Reading a nanobody interface step by step: a binder for a DUF5340 domain protein

The target is a DUF5340 domain-containing protein from Cyanophyceae, and the sequence shown may be one domain of it: MIVMEPLPLPSHIHYETILQILERKAQRVAAKDPMTQTQIQQLILTLRKAFSQQKQLERSCDQLRIPYEYHWSLSNQTPDHSPEA

The binder is a nanobody of 115 residues, and the first template is: QVQLQESGGGLVQAGGSLRLSCAASGSIARHSFLTWYRQAPGKQREWVATMHDDGSTEYASSVEGRFTLSRDNAKNTVYLQMNSLKPEDTAVYYCNLDSFRDSYWGQGTQVTVSS

Backbone model:
């Protein structure tokens, strides 16, 4: 067994937020243009599949005892001198 | 809250067919997806197939062409039609319903394929 830093993964809520923007906001604006509406629907489908693939990865990690954790931002990579630090 | 109930497992001869059902009760969240997994004794749990909210499907390569997902929205039930069954398909089959915030599992149904 190799002990390593947890695999950083997006939160499930990141997927939810992106899909809600596309479905509730972008789809309504695009209702007038069938081509744009189709492209947004394809993007929604792709993101649903990406979320299910992340769940499969998480379950594989559970079985292999590979630690993972949800990261909400990239703030631990390079601070840009935010005053709120 | 969602409850899942699998059914349709049993003993079948190699080359035979079975249809598994996963019936969901309760309120199902938008963008949920239903996945079949299987686990043979002493082995890791294996992904089998996924049905997404829009009805699209994906299959593991080991079952593609032999297994088919379908659904009956009036009954909130997803079916796994398993054809051309092989002894290596022997496992407990689990249905799983994932959403962004919740994950639900059935108790599993045994499928045994004799040679």
């Amino acid at each position: 067994m190799i002990v390593m830093e947890p695999l950083p993964l997006p939160s499930h809520i990141h997927y939810e937020t992106i899909l809600q923007i596309l479905e509730r906001k972008a789809q309504r604006v695009a209702a007038k243009d069938p081509m744009t509406q189709t492209q947004i629907q394809q993007l929604i489908l792709t993101l649903r599949k990406a979320f299910s693939q992340q769940k499969q990865l998480e379950r594989s990690c559970d079985q292999l005892r590979i630690p993972y954790e949800y990261h909400w931002s990239l703030s631990n990579q390079t601070p840009d001198h935010s005053p709120e630090a | 809250q969602v409850q899942l109930q699998e059914s349709g497992g049993g003993l079948v001869q190699a080359g035979g067919s079975l249809r598994l059902s996963c019936a969901a009760s309760g309120s199902i969240a938008r963008h949920s997806f239903l996945t079949w997994y299987r686990q043979a004794p002493g082995k890791q749990r294996e992904w089998v197939a996924t049905m997404h909210d829009d009805g699209s499907t994906e299959y593991a390569s080991s079952v593609e062409g032999r297994f088919t997902l379908s659904r009956d929205n009036a009954k909130n039930t997803v079916y796994l039609q398993m054809n051309s069954l092989k002894p290596e398909d022997t496992a407990v089959y689990y249905c799983n319903l994932d959403s962004f915030r919740d994950s639900y599992w059935g108790q599993g149904t045994q499928v045994t394929v004799s040679s």

Everything here is computed, not measured: the structures are models, and each verdict on binding comes from how a structure prediction model judges the interface. Whether any of these designs binds in reality is unknown. Binder residues are numbered straight along the chain, not by an antibody numbering scheme.

The site lies on helices of the target. It mixes greasy side chains (Ile13, Leu19, Leu45, Phe51) with acidic ones (Glu16, Glu23) and a strong set of basic ones (Arg48, Lys49, Lys55, Arg59). In the starting model, the binder's CDR3 residue Phe100 packs against target Tyr15, Glu16, Leu19 and Phe51. Around it, binder Arg101 pairs with target Glu16, Asp98 with target Arg59, Asp53 with target Arg48, and Arg30 with target Glu23. Binder His31 hydrogen-bonds to target Glu23 and Arg48. Framework residues add to the edge: Tyr37 and Trp105 lie against target Arg59, Trp47 against target Gln56, and the backbone of Arg45 hydrogen-bonds to target Gln63.

Each step makes one or two changes to the template, which is the best design so far. Try to guess each answer before reading on.

Step 1. What happens with phenylalanine in place of His52 in CDR2, together with threonine in place of Ser103 in CDR3? Prediction: binding is stronger, and this design becomes the template. His52 packs only on target Lys49, while Phe52 lies against Arg48, Lys49 and Ser52. Ser103 gives up its hydrogen bond to target Arg59, and Thr103 makes only slight contact with Lys55 and Arg59. The larger aromatic ring may repay that loss by covering more of the target, though the two changes are not separated.

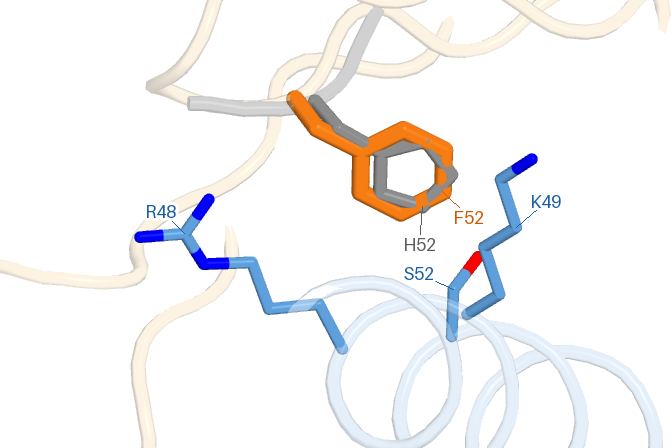
Phenylalanine in place of His52, with the old side chain gray, the new one orange, and target Arg48, Lys49 and Ser52 blue. Each close-up shows one of several predicted models, with close polar atoms joined by dashes; the description keeps to bonds found in a majority of the models.

Step 2. What if lysine stands in place of Arg30 in CDR1, and proline in place of Glu58 in CDR2? Prediction: a loss in binding, so the template stays. Lys30 keeps the salt bridge with target Glu23 but no longer packs against it. Glu58 both packs on and pairs with target Lys49, and Pro58 has no lasting contact there. Thr103 gains a hydrogen bond to target Lys55, which evidently does not make up the difference. Proline carries no charge to offer Lys49, a likely part of the loss.

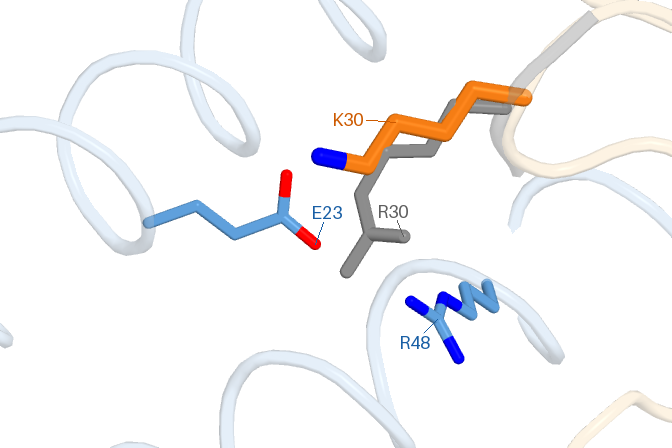
Lysine in place of Arg30, shown with target Glu23 and Arg48.

Step 3. What does phenylalanine in place of His31 in CDR1 do alongside serine in place of Asp54 in CDR2? Prediction: a large loss, and the template is unchanged. In the template, His31 packs on target Leu19 and hydrogen-bonds to Glu23 and Arg48, while Asp54 forms a salt bridge with Arg48. For the variant, the model settles on no placement it trusts, so there are no new contacts to read. Phenylalanine cannot hydrogen-bond through its side chain and serine has no charge, so both polar links would probably suffer.

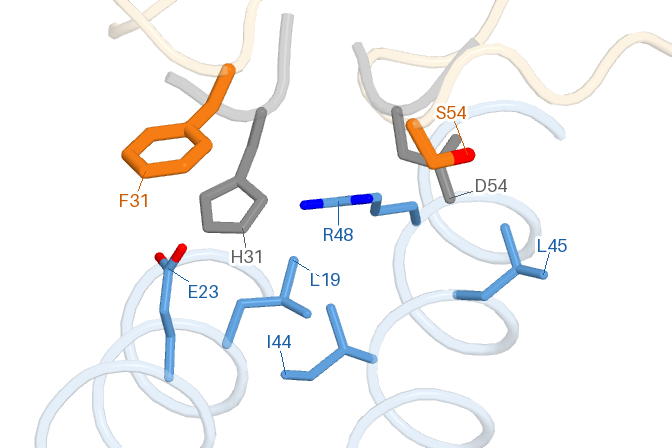
Phenylalanine in place of His31 and serine in place of Asp54, laid onto the earlier design's pose, with target Leu19, Glu23, Ile44, Leu45 and Arg48.

Step 4. How does the template respond to leucine in place of Thr50 in CDR2 and phenylalanine in place of Asn96 in CDR3? Prediction: it is far less likely to bind, by the model, and is kept as it was. Thr50 has only a light touch on target Ser52 and Gln56, whereas Asn96 hydrogen-bonds to target Arg59. The variant has no reliable modelled position. Phenylalanine's side chain cannot replace that hydrogen bond, which may matter, but the contacts cannot say how the blame divides.

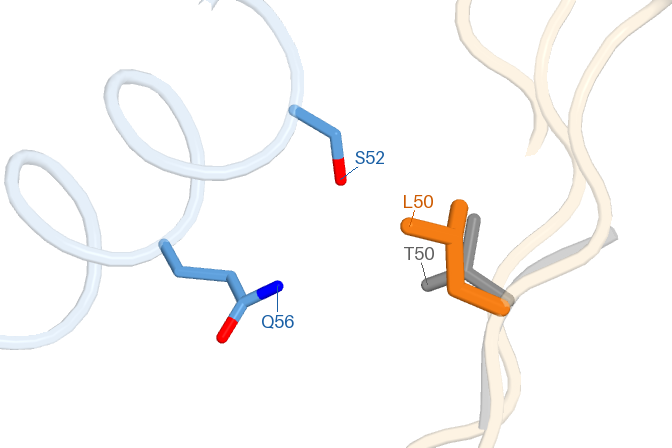
Leucine in place of Thr50, laid onto the earlier design's pose, with target Ser52 and Gln56.

Step 5. What follows from histidine in place of Phe33 in CDR1 and asparagine in place of Ser99 in CDR3? Prediction: binding is about the same, and the template is not replaced. His33 packs on target Phe51 and Ser52 just as Phe33 does. Asn99, like Ser99, only grazes Phe51. Thr103 again picks up a hydrogen bond to target Lys55. With the main contacts preserved, a near-level result is unsurprising; histidine is still an aromatic ring, which may be what this spot uses.

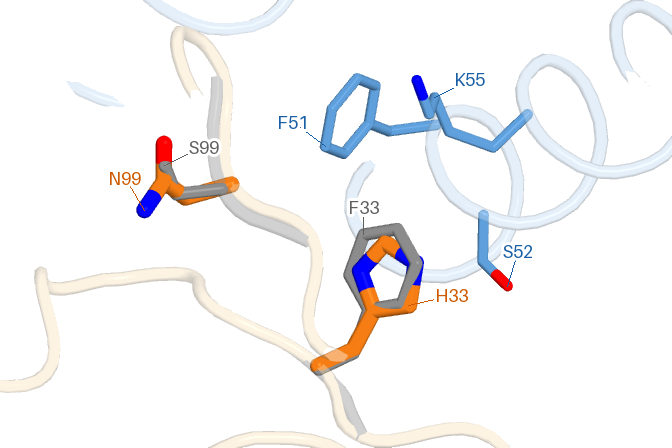
Histidine in place of Phe33 and asparagine in place of Ser99, with target Phe51, Ser52 and Lys55.

Step 6. What if histidine again takes the place of Phe33, this time with glutamate in place of Asp54 in CDR2? Prediction: a gain in binding, and this design is the new template. His33 keeps its packing on target Phe51 and Ser52. Glu54 holds the salt bridge with target Arg48 and also packs on Leu45. Nearby, Asp53 now packs on Arg48 and Asp98 pairs with Lys55, while Glu58 loses its packing on Lys49. Glutamate has the same charge as aspartate on a longer side chain, which may explain the added reach. The level result in step 5 hints that Glu54 matters here, but does not prove it.

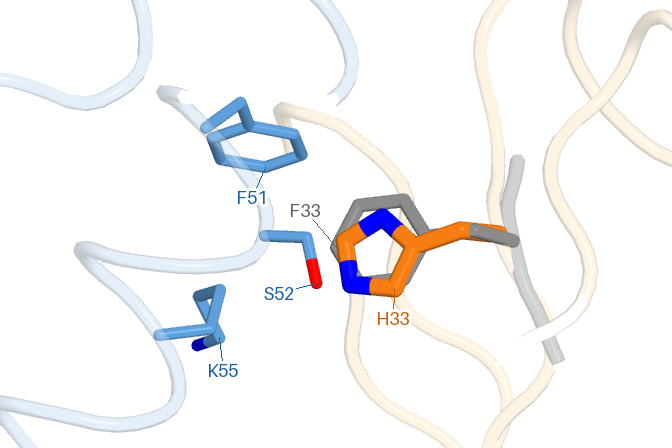
Histidine in place of Phe33, with target Phe51, Ser52 and Lys55.

Step 7. What becomes of the template with tryptophan in place of Asp53 and tyrosine in place of Glu54, both in CDR2? Prediction: binding is far weaker, so neither change is carried forward. Asp53 and Glu54 both form salt bridges with target Arg48, and Glu54 also packs on Leu45. The model gives the variant no dependable pose. Two negative charges facing a basic residue are replaced by two uncharged rings, a plausible cause of the loss.

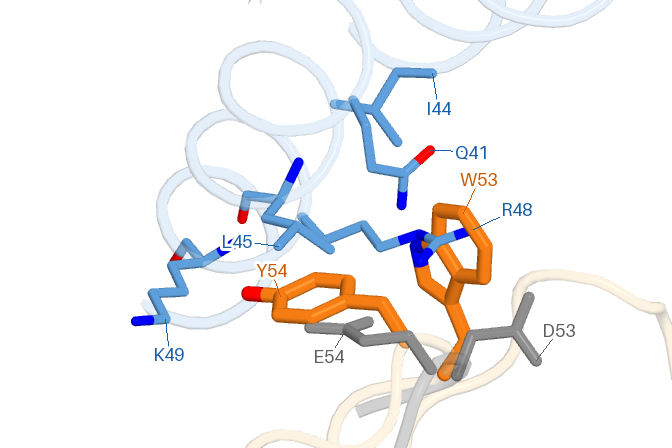
Tryptophan in place of Asp53 and tyrosine in place of Glu54, laid onto the earlier design's pose, with target Gln41, Ile44, Leu45, Arg48 and Lys49.

Step 8. What do serine in place of His31 and tyrosine in place of His33, both in CDR1, bring about? Prediction: a large loss, leaving the template in place. This variant does have contacts to read. Tyr33 still packs on target Phe51 and Ser52. Ser31, however, only brushes Glu23 and Arg48, where His31 hydrogen-bonds to both and packs on Leu19 and Glu23. Asp53 also loses its packing and salt bridge with Arg48, and Asp98 its packing on Lys55, while Glu58 regains Lys49. Serine is probably too small to fill histidine's place.

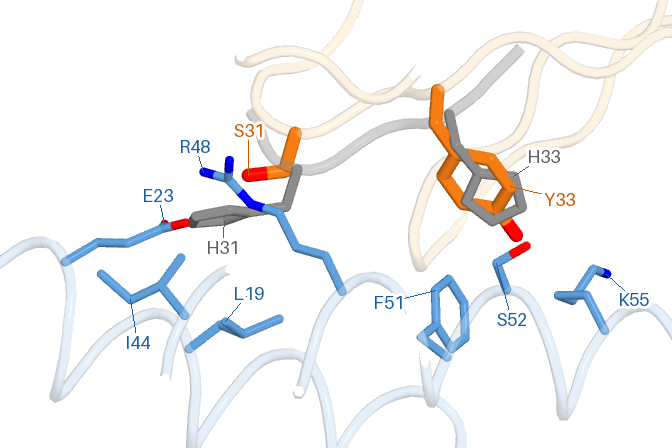
Serine in place of His31 and tyrosine in place of His33, with target Leu19, Glu23, Ile44, Arg48, Phe51, Ser52 and Lys55.

Step 9. How does the design fare with leucine in place of Phe100 and leucine in place of Thr103, both in CDR3? Prediction: it is far less likely to bind, by the model, and the template stands. Phe100 packs on target Tyr15, Glu16, Leu19 and Phe51, and Thr103 hydrogen-bonds to Lys55. No trusted placement emerges for the variant. Leucine is greasy but smaller than phenylalanine and not aromatic, and its side chain cannot hydrogen-bond, so either change could contribute.

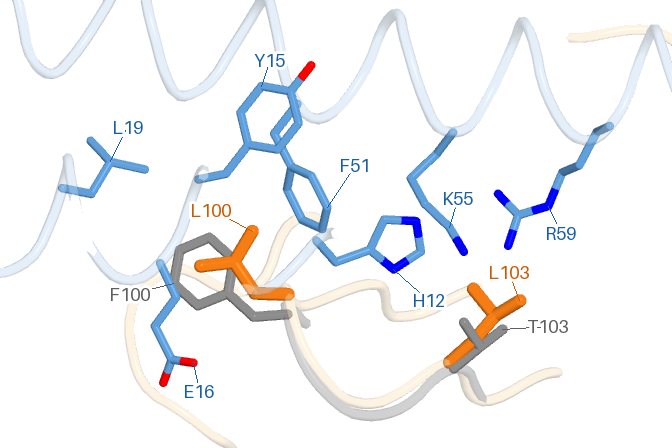
Leucine in place of Phe100 and leucine in place of Thr103, laid onto the earlier design's pose, with target His12, Tyr15, Glu16, Leu19, Phe51, Lys55 and Arg59.

Step 10. What is the effect of lysine in place of Glu54 in CDR2 and glutamate in place of Asp98 in CDR3? Prediction: a large loss in binding, with the template retained. Glu54 pairs with target Arg48, and Asp98 pairs with both Lys55 and Arg59. The variant cannot be placed with confidence. Lysine puts a positive charge where the target is already positive, and repulsion is a reasonable suspect. Glutamate keeps the charge of Asp98, so its share in the result is unclear.

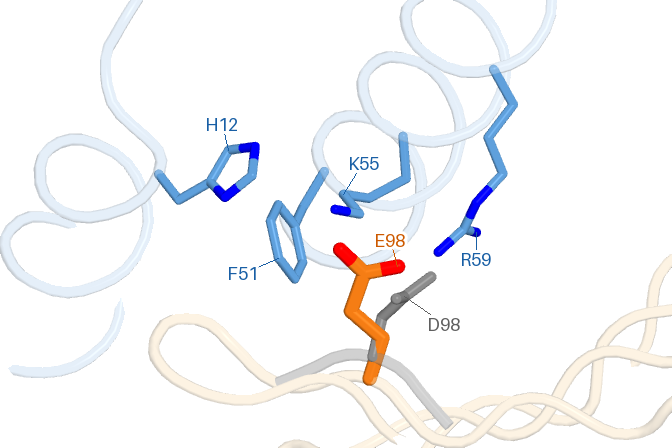
Glutamate in place of Asp98, laid onto the earlier design's pose, with target His12, Phe51, Lys55 and Arg59.

Step 11. What if lysine replaces Glu58 in CDR2 and aspartate comes in place of Arg101 in CDR3? Prediction: binding is much weaker, and the template does not move. Glu58 now has only a faint contact with target Lys49, but Arg101 packs on Ile13 and forms a salt bridge with Glu16. The model finds no convincing pose for the variant. Both changes reverse a charge and set like against like, which probably works against binding.

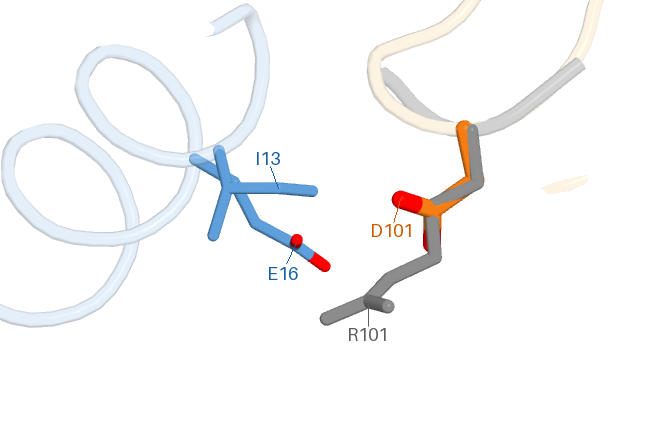
Aspartate in place of Arg101, laid onto the earlier design's pose, with target Ile13 and Glu16.

Step 12. What happens with tyrosine in place of Phe52 in CDR2 and tyrosine in place of Phe100 in CDR3? Prediction: a loss, though not a large one, and the template is kept. Tyr52 holds every contact of Phe52 and adds target Leu45. Tyr100 keeps Glu16, Leu19 and Phe51 but loses Tyr15. Elsewhere, Arg30 loses its salt bridge with Glu23 and comes near target Arg24, a like charge, and His31 no longer packs on Leu19. The added polar hydroxyl may suit the greasy surroundings of position 100 less well.

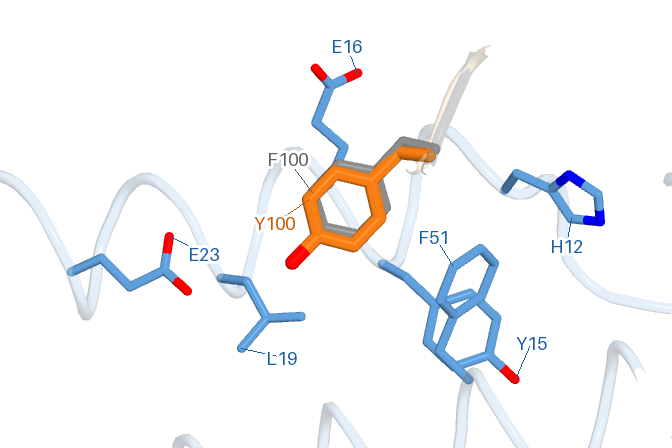
Tyrosine in place of Phe100, with target His12, Tyr15, Glu16, Leu19, Glu23 and Phe51.

Step 13. What do valine in place of Phe52 in CDR2 and methionine in place of Arg101 in CDR3 do together? Prediction: a large loss, so the template carries on unaltered. Phe52 packs on target Arg48, Lys49 and Ser52; Arg101 packs on Ile13 and pairs with Glu16. The variant is left without a pose the model can vouch for. Valine is much smaller than phenylalanine, and methionine has no charge for Glu16, so both ends of the interface may be weakened.

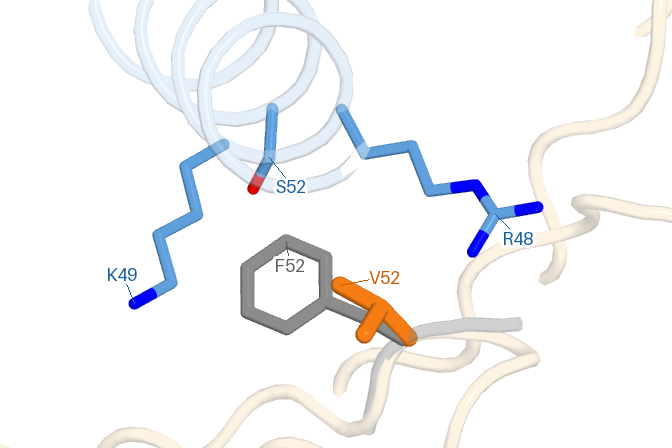
Valine in place of Phe52, laid onto the earlier design's pose, with target Arg48, Lys49 and Ser52.

Step 14. How about tryptophan in place of Asp53 in CDR2 with aspartate in place of Ser99 in CDR3? Prediction: the design is far less likely to bind, by the model, and the template remains. Asp53 packs on and pairs with target Arg48, while Ser99 makes only marginal contact with Phe51. Again there is no firm pose. Tryptophan cannot supply the lost negative charge, which fits the result, although the part played by Asp99 is unknown.

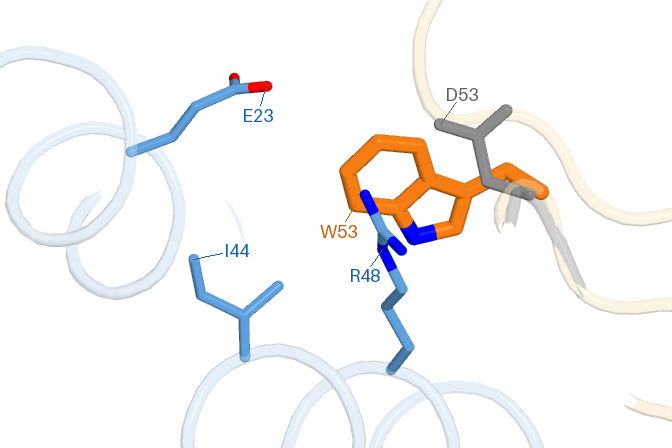
Tryptophan in place of Asp53, laid onto the earlier design's pose, with target Glu23, Ile44 and Arg48.

Step 15. What results from asparagine in place of His31 in CDR1 and asparagine in place of Asp53 in CDR2? Prediction: a large loss, and neither change is kept. His31 packs on target Leu19 and Glu23 and hydrogen-bonds to Glu23 and Arg48; Asp53 forms a salt bridge with Arg48. The variant's position stays unresolved. Asparagine is close to aspartate in size but has no charge, so the missing charge at position 53 is a likely factor.

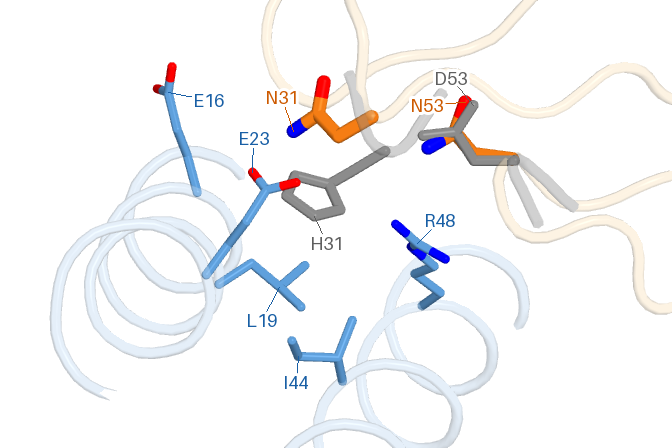
Asparagine in place of His31 and asparagine in place of Asp53, laid onto the earlier design's pose, with target Glu16, Leu19, Glu23, Ile44 and Arg48.

Step 16. What if phenylalanine returns in place of His33 in CDR1, with threonine in place of Glu58 in CDR2? Prediction: binding is weaker, and the template holds. Phe33 packs on target Phe51 and Ser52 as His33 does, and adds Lys55. Thr58 has the same slight contact with Lys49 as Glu58. The visible losses are elsewhere: Asp53 stops packing on Arg48, and Asp98 loses its salt bridge with Lys55. Those losses may account for the drop, but the contacts do not show which change causes them.

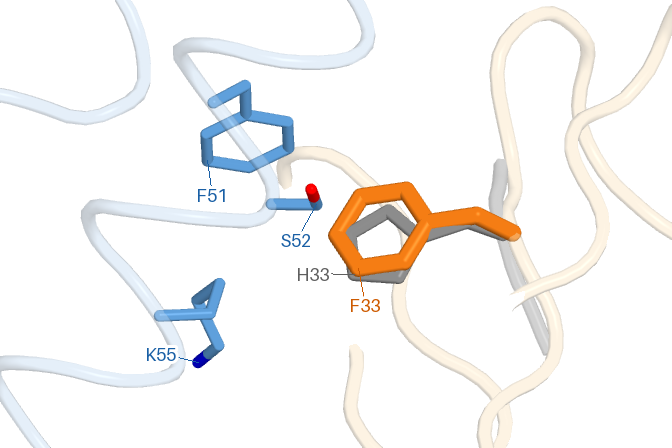
Phenylalanine in place of His33, with target Phe51, Ser52 and Lys55.

Step 17. What comes of phenylalanine in place of Asp53 in CDR2 and threonine in place of Asp98 in CDR3? Prediction: a large loss in binding, with no change to the template. Asp53 pairs with target Arg48, and Asp98 with Lys55 and Arg59. The model offers no credible placement for the variant. Both changes remove a negative charge that faces basic residues, the probable root of the trouble.

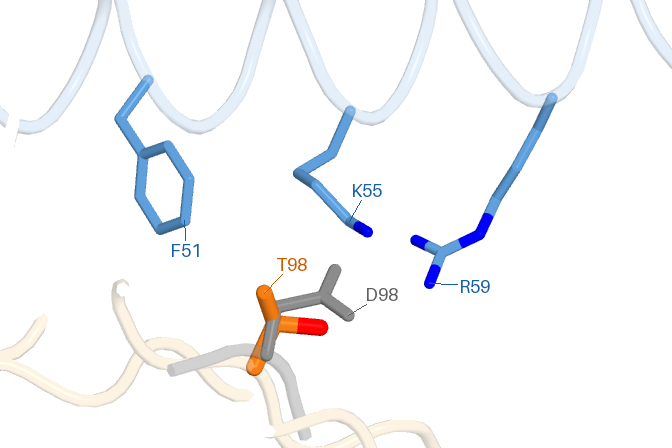
Threonine in place of Asp98, laid onto the earlier design's pose, with target Phe51, Lys55 and Arg59.

Step 18. And what of tyrosine in place of Phe52 in CDR2, combined with threonine in place of Asp98 in CDR3? Prediction: binding is far weaker, and the template is left as it is. Phe52 packs on target Arg48, Lys49 and Ser52, and Asp98 packs on Lys55 and pairs with Lys55 and Arg59. The variant has no settled pose. In step 12, Tyr52 comes with a smaller loss and keeps its contacts, so the missing charge at position 98 is the likelier main cause here.

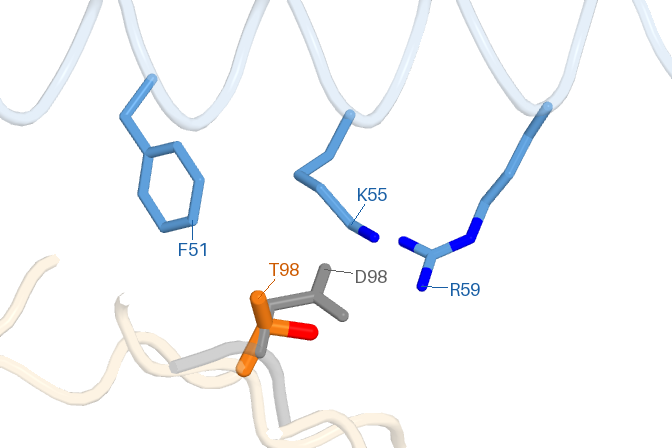
Threonine in place of Asp98, laid onto the earlier design's pose, with target Phe51, Lys55 and Arg59.

The best design overall is the template set in step 6. It differs from the start by His33, Phe52, Glu54 and Thr103, and its predicted gain over the start is large, on an interface modelled with moderate confidence: QVQLQESGGGLVQAGGSLRLSCAASGSIARHSHLTWYRQAPGKQREWVATMFDEGSTEYASSVEGRFTLSRDNAKNTVYLQMNSLKPEDTAVYYCNLDSFRDTYWGQGTQVTVSS

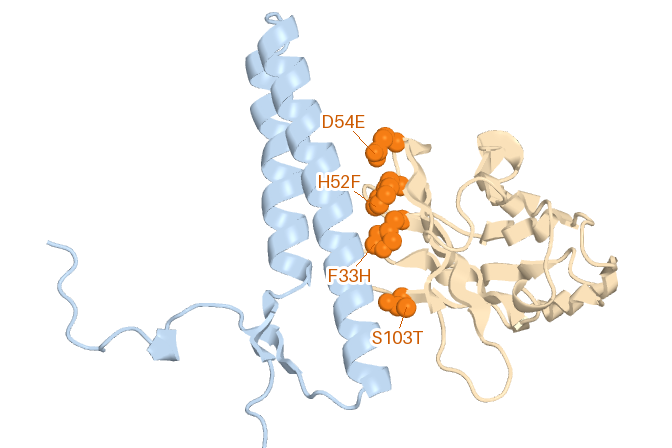
The whole final complex, with the target pale blue, the binder pale orange, and the side chains that differ from the start as orange spheres.

What does this target want from a binder? The predictions favor negative charge opposite its basic patch: aspartate at positions 53 and 98 and glutamate at 54, facing target Arg48, Lys55 and Arg59. Every replacement tried at 53 or 98 comes with a large predicted loss, even glutamate at 98, though always beside a second change. At position 101 the predictions favor a positive charge for target Glu16. At position 31 they favor histidine, which both packs and hydrogen-bonds; phenylalanine, serine and asparagine all accompany large losses.

For packing, they favor phenylalanine at 100 against target Tyr15, Glu16, Leu19 and Phe51, and phenylalanine at 52 across target Arg48, Lys49 and Ser52. Tyrosine at both together costs less than the pairs that bring in leucine at 100 or valine at 52. Position 33 accepts histidine or phenylalanine with similar packing. Asparagine at 96, with its hydrogen bond to target Arg59, also looks worth keeping, on the evidence of one paired change.

The things to avoid are positive charge facing the basic patch, uncharged side chains where a salt bridge stands, and small side chains where an aromatic ring packs. Since nearly every lesson comes from paired changes, each is best held as a lead to test one change at a time.